Researcher: How does a small protein grip a site that combines a strand edge, whose backbone offers hydrogen bonds, with a helix face mixing greasy and charged side chains? The target is a GNAT family N-acetyltransferase from Bacillota, possibly just one domain of it, and the binder is a 64-residue minibinder.

Target: MKGVDLLRLFIERTNPKDAEKLWKIQRRAFLDDFKKYQDPMNPYNETLERLKEKIHDFIYYTIYIDELIIGGADIRKKSQTHYRLNRIYIDPTYQNKGYGFNAIKFIEESLPNASIWDLDTPHLSFSNQHLYEKLGYKKVGEHKISEKLTLIDYMKKI

Starting binder: MLLLDFEFEDEGKRVRYWVTLKDGAAYIYQKIEGDDLILGIKWDSLEEFIENFPKYREEIERLQ

Predicted starting complex, target first:
Amino acid sequence: MKGVDLLRLFIERTNPKDAEKLWKIQRRAFLDDFKKYQDPMNPYNETLERLKEKIHDFIYYTIYIDELIIGGADIRKKSQTHYRLNRIYIDPTYQNKGYGFNAIKFIEESLPNASIWDLDTPHLSFSNQHLYEKLGYKKVGEHKISEKLTLIDYMKKI
Amino acid sequence: MLLLDFEFEDEGKRVRYWVTLKDGAAYIYQKIEGDDLILGIKWDSLEEFIENFPKYREEIERLQ
């Protein structure tokens, strides 16, 4: 099909100047989760100050489509070979287009020392569970947070 | 400046992988045959990239 321009999914370490934009995207991305589970520790409730601390202290990526910021990812290095996907979020208007899948895959490929990845996700978040299983993660456990929220524990060995 | 540009096969599809240097930063790109999306990631410096992908050091140094 002539005239179809290729989109570029681009990832870089977060510039601190973009913290507020990412914070707003995070709130939009987690609003339905917060309503569903009513967990006060939900990322919807995270302050801008705490997000700025994470950008400074951890491996924080900004995700773009072309030049537009569409989301972020918070990566934790637990050891030289063990990393955690602590959080990833995509603006709701850009969800269900494969961008989360491709972003996670490319981030993992760009951290070649990581042979073990872990994450968790809420028990009723079935689309997230499917996404991680498609990426090669396997359920290794679960833990109850409240009457409304259980987290499913996932691990991937490369 | 183009530092690497090669193709390989992954799960039956050709993949182009290329690395550019611009203003001291290394930009790594990947395009999978048949996809409409180019994947890209920036490393803040060429040395940081090489430290994480040491297998490319010799080839890159030959170009310098």
């Amino acid at each position: 099909m002539k005239g179809v321009d290729l989109l570029r999914l681009f990832i870089e370490r977060t510039n601190p100047k973009d913290a507020e934009k990412l914070w707003k995207i995070q709130r939009r991305a987690f609003l339905d989760d917060f309503k569903k589970y009513q967990d006060p520790m939900n990322p919807y409730n995270e302050t801008l100050e705490r997000l700025k601390e994470k950008i400074h202290d951890f491996i924080y990526y900004t995700i773009y489509i072309d030049e537009l910021i569409i989301g972020g990812a918070d990566i934790r290095k637990k050891s030289q070979t063990h990393y955690r996907l602590n959080r990833i979020y995509i603006d709701p208007t850009y969800q269900n287009k494969g961008y989360g899948f491709n972003a996670i895959k490319f981030i993992e490929e760009s951290l070649p020392n990581a042979s073990i990845w872990d994450l968790d996700t809420p028990h009723l978040s079935f689309s997230n569970q499917h996404l991680y299983e498609k990426l090669g993660y396997k359920k290794v456990g679960e833990h109850k947070i409240s009457e409304k929220l259980t987290l499913i524990d996932y691990m991937k060995k490369i | 400046m183009l530092l690497l540009d090669f193709e390989f096969e992954d799960e039956g599809k050709r993949v182009r992988y290329w690395v550019t240097l611009k203003d001291g930063a290394a930009y790594i790109y990947q395009k999978i045959e048949g996809d409409d999306l180019i994947l890209g990631i920036k490393w803040d410096s060429l040395e940081e990239f090489i430290e994480n992908f040491p297998k490319y050091r010799e080839e890159i140094e030959r170009l310098q």

Modeller: The binder's fourth strand pairs with the backbone of target L7, L9 and I11, while its side chains reach the helix bearing target F106 and S110. These structures and all the binding effects, however plausible, are computed rather than measured.

Researcher: How does the G40F variant bind compared with the start?

Modeller: It is predicted to bind far more weakly. Binder G40 makes backbone hydrogen bonds with target L9 and I11, and with phenylalanine no reliable complex emerges. There is probably no room for a ring where the strands meet.

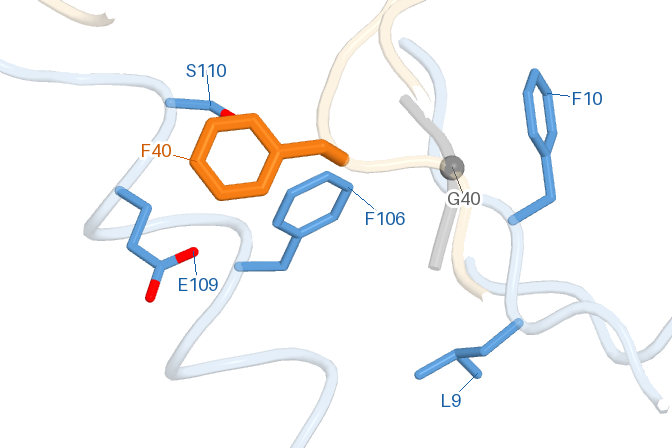
G40F overlaid on the earlier pose near target L9, F10 and F106, with the old residue gray, the new orange and the target's blue. Dashes in these pictures mark polar contacts in a single prediction; the text follows the consensus of the predictions, so the two can differ.

Researcher: Does the binder do better with K42N?

Modeller: No, predicted binding is far worse. Binder K42 lies against target F10, forms a salt bridge with E12 and pairs with the backbone of I11. The variant's placement is uncertain, but asparagine lacks the reach and charge for that bridge.

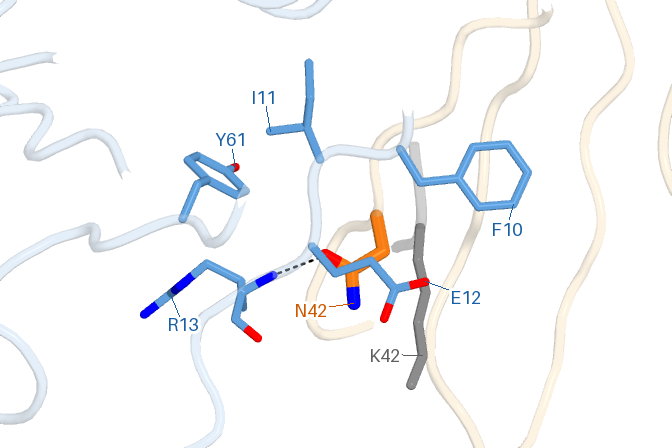
K42N beside target F10, I11 and E12.

Researcher: Would I41F+N52Y hold the target more firmly?

Modeller: Yes, more firmly in the prediction, and this becomes the working design. Binder F41 keeps isoleucine's contacts with target I11, F106 and S110 and adds Y61 and I107. Binder N52 only grazes target P112 and N113, whereas Y52, on the first helix, rests against both and L111. Either ring could help by burying more surface.

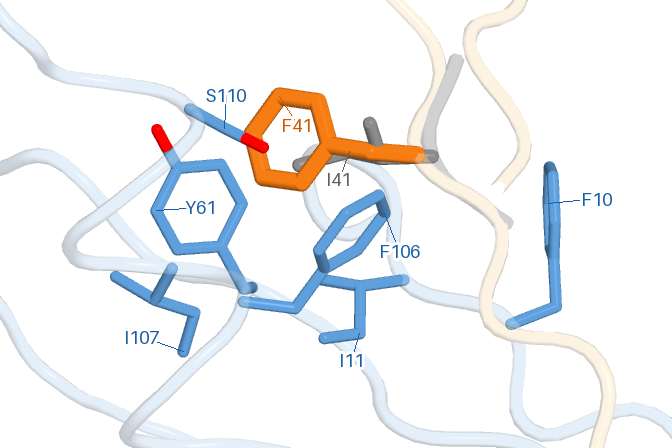
I41F among target I11, Y61, F106, I107 and S110.

Researcher: Is Q30N+F41E a help, a hindrance or neither?

Modeller: A large predicted hindrance, with no dependable pose. In the working design, third-strand Q30 hydrogen bonds to target K105 and E109, which asparagine may not reach. Glutamate at binder position 41 would put a charge among target I11, F106 and I107, a likely cost, though neither edit is tested alone.

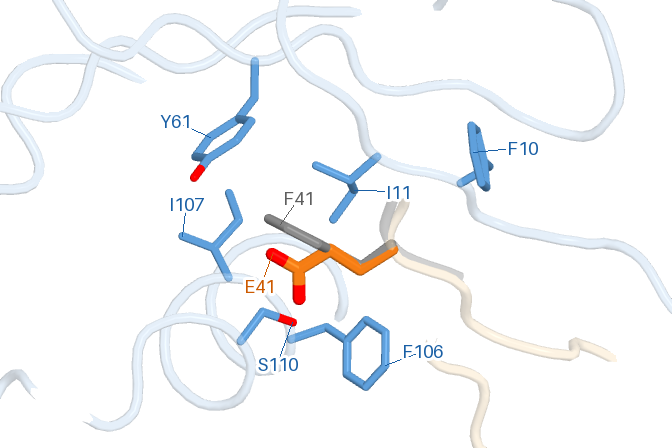
F41E overlaid on the earlier pose near target I11, F106 and I107.

Researcher: Does Y17F+D36N+K42Y+F53L count as a gain of binding?

Modeller: No, it is expected to lose heavily, and its contacts are unresolved. The edits remove the binder Y17 hydroxyl that bonds to target E109 and the binder K42 charge that pairs with target E12. They also alter loop residues beside target L7 and P112, so blame cannot be assigned.

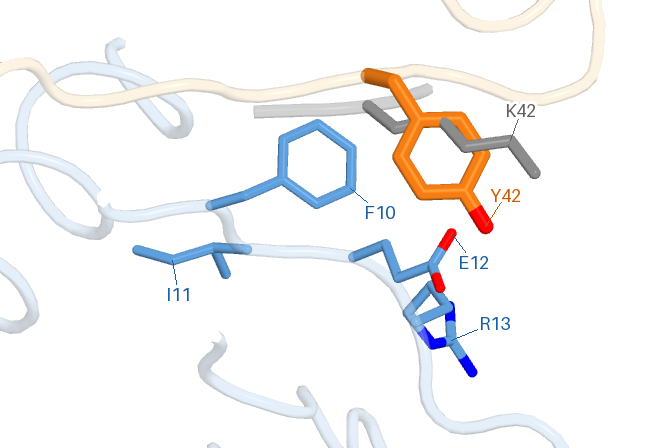
K42Y overlaid on the earlier pose near target F10 and E12.

Researcher: Is G40A+K42E a poorer binder than the working design?

Modeller: Yes, far poorer by prediction, with no trustworthy placement. Alanine may crowd the pairing with target L9 and I11, while glutamate would face target E12 with a like charge in place of the salt bridge.

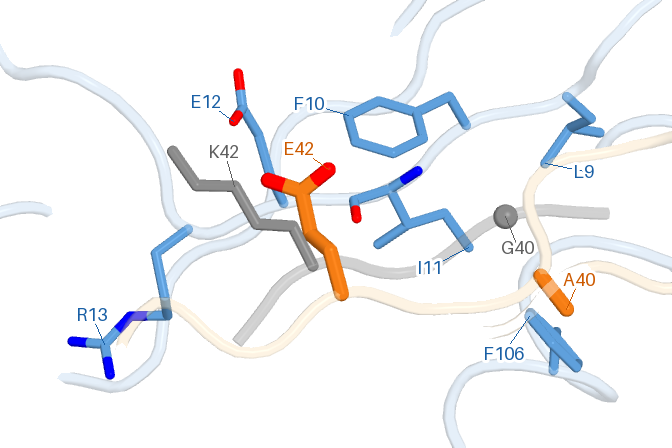
G40A+K42E overlaid on the earlier pose along target L9 through R13.

Researcher: How does Q30M compare with the working design?

Modeller: Its computed binding is about the same, so Q30 stays. Methionine keeps the contact with target F106 but gives up the hydrogen bonds to K105 and E109. Those bonds may be worth little, or greasier packing may compensate.

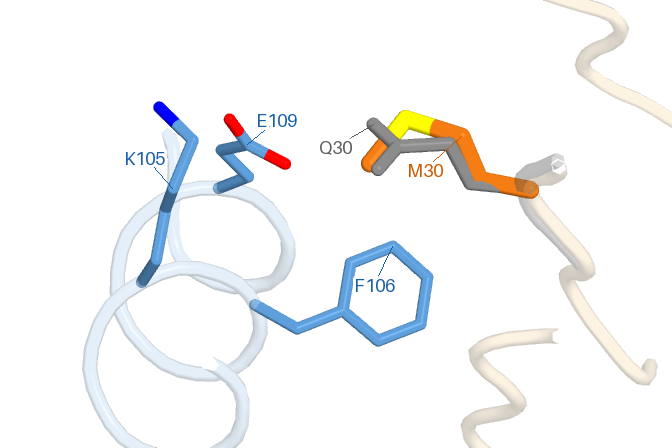
Q30M beside target K105, F106 and E109.

Researcher: Does binding improve with D36N+F41L?

Modeller: Yes, it is predicted to improve, and both edits carry forward. Binder N36 keeps the loop's backbone bond to target L7, and binder L41 keeps the ring's contacts except target Y61. Elsewhere, binder Q30 loses its bond to target E109, and binder I38 leaves target L6. These contacts do not explain the gain.

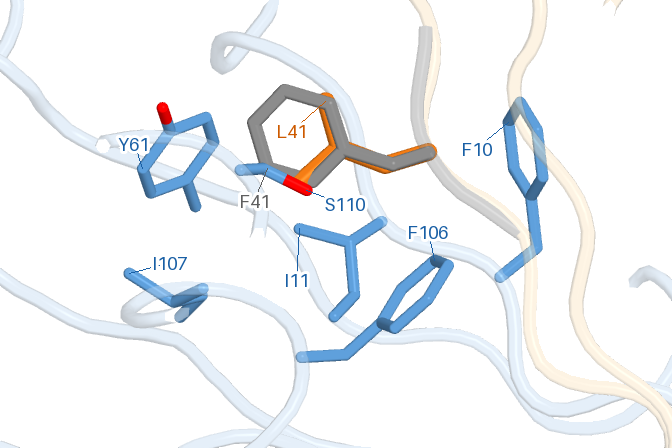
F41L among target I11, Y61, F106 and I107.

Researcher: Would L37N+W43F give a firmer hold?

Modeller: No, the modelled hold is far weaker, with no settled pose. On the fourth strand, binder L37 nestles among target L7, L9, Y99 and N102, and binder W43 leans on target S110. Polar asparagine probably suits that largely greasy patch poorly, though the smaller ring at 43 may also cost something.

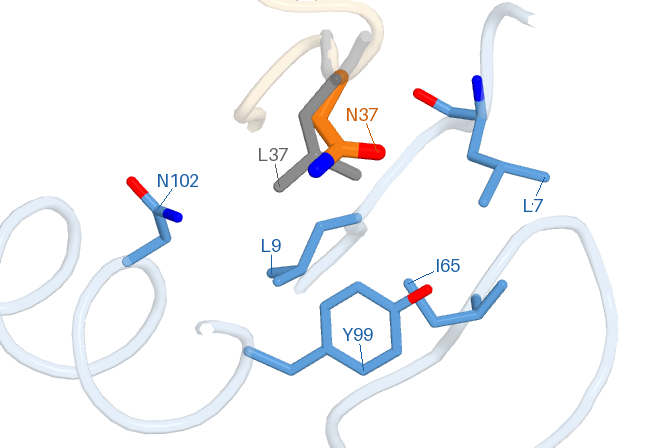
L37N overlaid on the earlier pose near target L7, L9 and Y99.

Researcher: What is your verdict on Q30Y+L37I+L41F+E48Y?

Modeller: A major hindrance to predicted binding, and the new contacts are uncertain. Isoleucine branches near the backbone and may fit target L7 and L9 less well, while tyrosine at binder position 30 may crowd target F106. Binder E48 only brushes target R13, and binder F41 is accommodated in earlier rounds, but no edit is isolated.

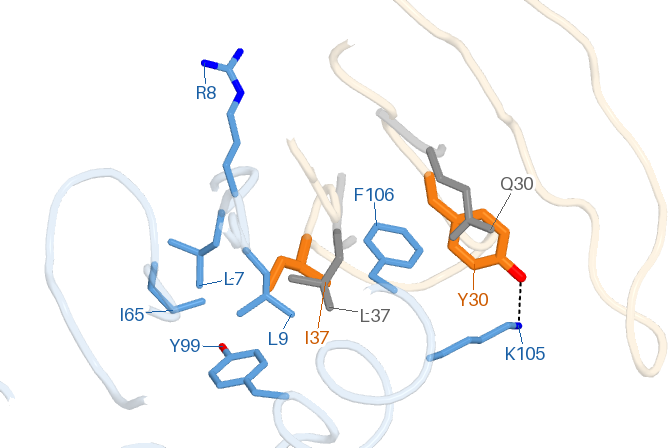
L37I and Q30Y near target L7, L9, Y99, K105 and F106.

Researcher: Should I28A be considered a gain-of-binding edit?

Modeller: Yes, it gains predicted binding and joins the working design. Binder I28, on the third strand, presses against target F106, which alanine scarcely reaches, and binder Y17 loses its bond to target E109. Less bulk might let the sheet settle more comfortably, but the contacts alone do not account for the result.

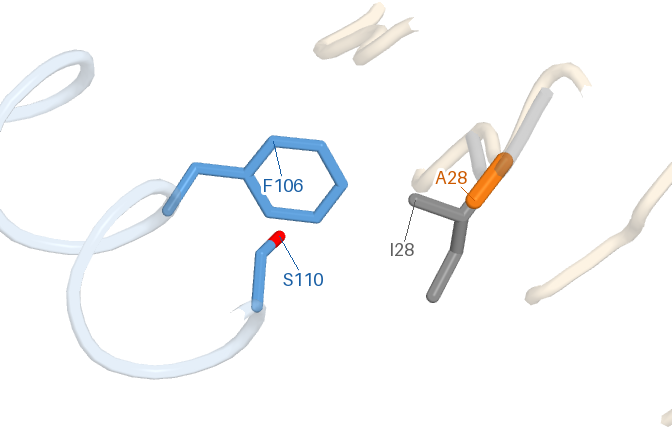
I28A beside target F106 and S110.

Researcher: Is N36T+L37Y a poorer binder?

Modeller: Yes, it is computed to be far poorer. Binder Y37 keeps leucine's neighbours and adds a hydrogen bond to target N102. However, binder T36 loses the backbone bond to target L7, and binder Y52 slips off target N113. The added bond apparently cannot offset a disturbed strand pairing.

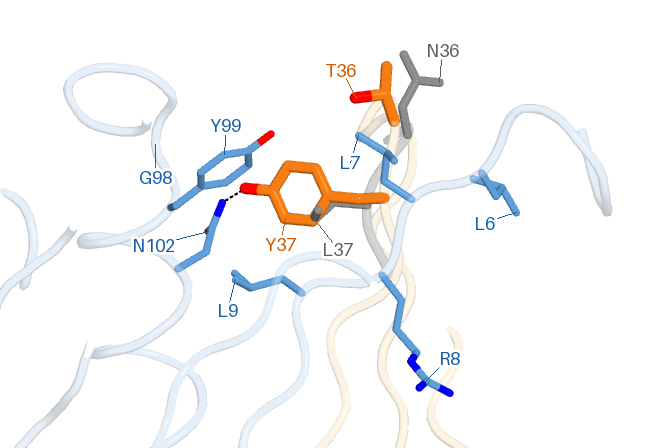
N36T+L37Y near target L7, L9, Y99 and N102.

Researcher: How does D35N+L37K bind relative to the working design?

Modeller: Far more weakly, the prediction says, with no clear pose. Binder D35, in a loop, hardly meets target L6, so the likelier cause is swapping binder L37 for a charged residue beside target L7 and L9.

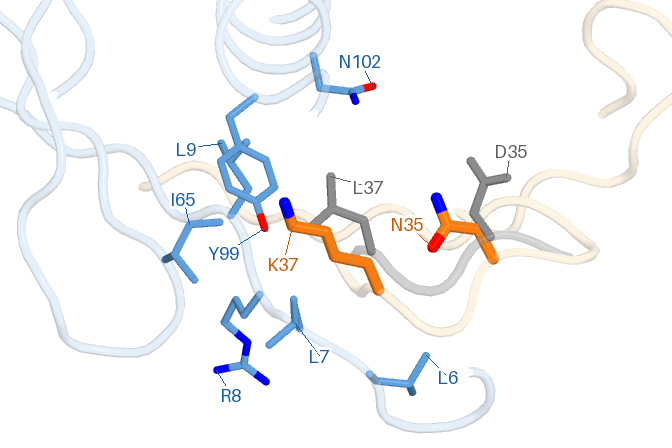
D35N+L37K overlaid on the earlier pose near target L6, L7, L9 and Y99.

Researcher: Does Y27M+Y52F bind better?

Modeller: No, it is predicted to bind worse. Binder M27 still touches target F10, which binder Y29 now also reaches, and binder F52 still covers target L111, P112 and N113. Losing the ring at 27 or the hydroxyl at 52 might matter, but the contacts leave the decline unexplained.

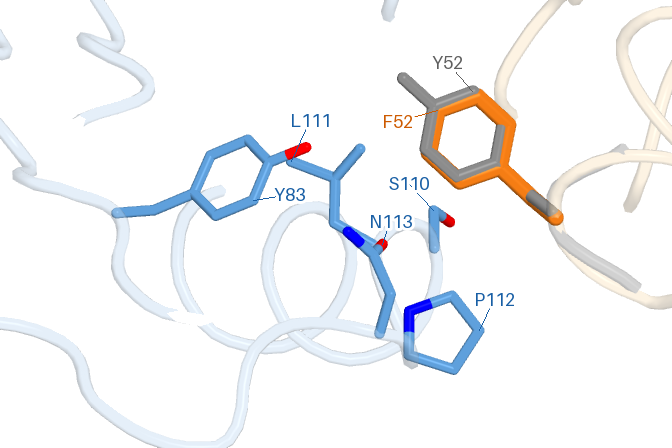
Y52F beside target L111, P112 and N113.

Researcher: Would I32T+L41F+W43Y+K55Q hold on more firmly?

Modeller: Yes, a firmer hold is expected, and all four edits are kept. Binder L41 by now contacts only target I11 and F106, and F41 adds target Y61, I107 and S110. Binder Y43 keeps tryptophan's contact with target S110 and hydrogen bonds to its backbone, although binder L39 leaves target L9. Binder positions 32 and 55 make no lasting contact before or after, so the two rings are the likelier contributors.

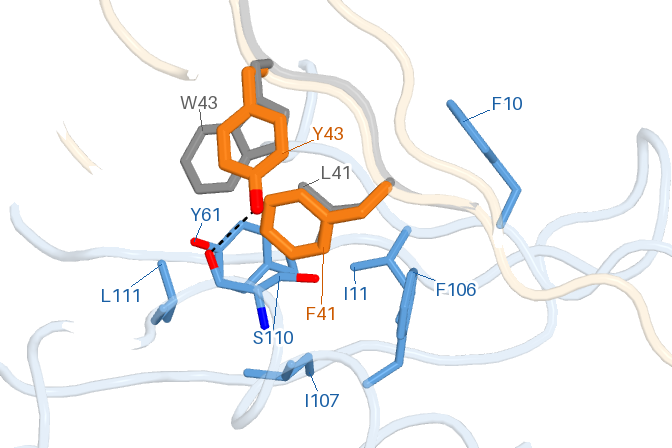
L41F and W43Y near target I11, Y61, F106, I107 and S110.

Researcher: Does Y29R help or hinder?

Modeller: Neither, really, in predicted binding, so Y29 stays. This third-strand tyrosine only skims target R8 and F106, and arginine finds no consistent partner, so little seems to be at stake.

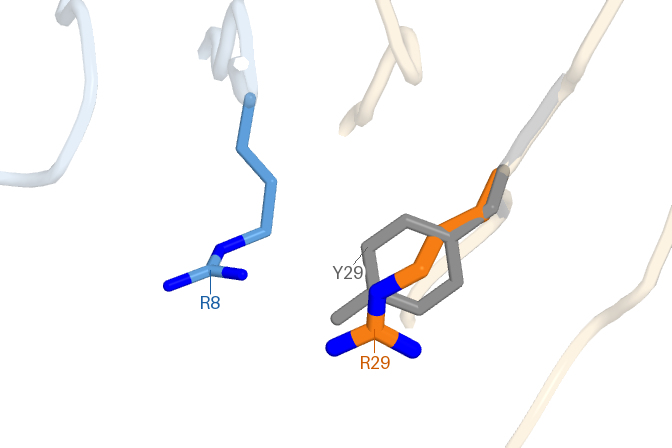
Y29R beside target R8.

Researcher: Is Y27L+Y43P poorer than the working design?

Modeller: Yes, far poorer as modelled, with no credible pose. The edits remove the binder's ring against target F10 and its hydroxyl bonded to target S110. Proline also lacks a backbone amide hydrogen and may distort the fourth strand.

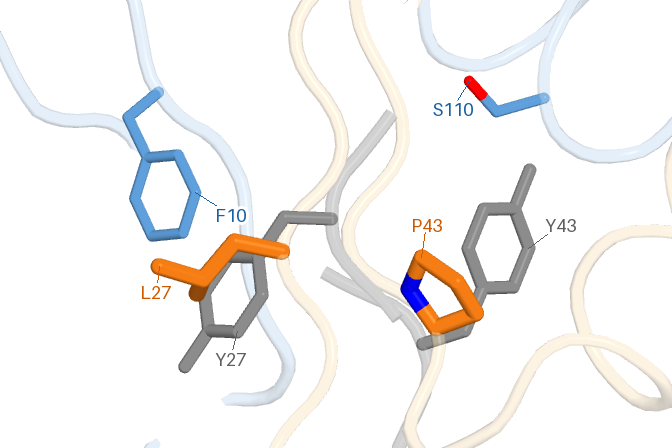
Y27L+Y43P overlaid on the earlier pose near target F10 and S110.

Researcher: Which design comes out best overall?

Modeller: The one carrying I28A+I32T+D36N+I41F+W43Y+N52Y+K55Q, which is predicted to bind far better than the start, with a confidently modelled interface.

Final binder: MLLLDFEFEDEGKRVRYWVTLKDGAAYAYQKTEGDNLILGFKYDSLEEFIEYFPQYREEIERLQ

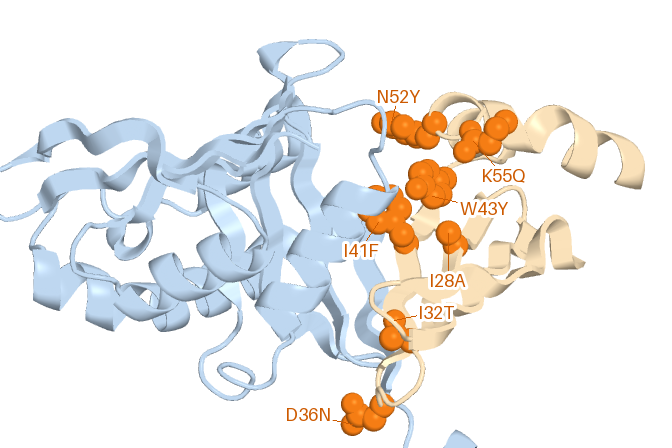
The final complex, with the target pale blue, the binder pale orange and side chains that differ from the start as orange spheres.

Researcher: What does this target want from a binder?

Modeller: The predictions favor backbone pairing from binder N36, I38 and G40 to target L7, L9 and I11, with glycine at 40. They favor leucine at binder position 37 against target L7, L9 and Y99, and lysine at binder position 42 across target F10 and E12.

Binder position 41 suits a hydrophobic side chain, with leucine workable and phenylalanine reaching furthest. Around it, the best design sets binder Y27 on target F10, binder Y43 on target S110 and binder Y52 on the loop around target P112. A small alanine is preferred at binder position 28, while 29 and 30 tolerate some change.

The predictions argue against bulk at binder position 40 and losing the positive charge at 42. On the less direct evidence of combined edits, they also discourage replacing binder L37, putting a charge at 41, placing proline at 43 or breaking the backbone bond at 36.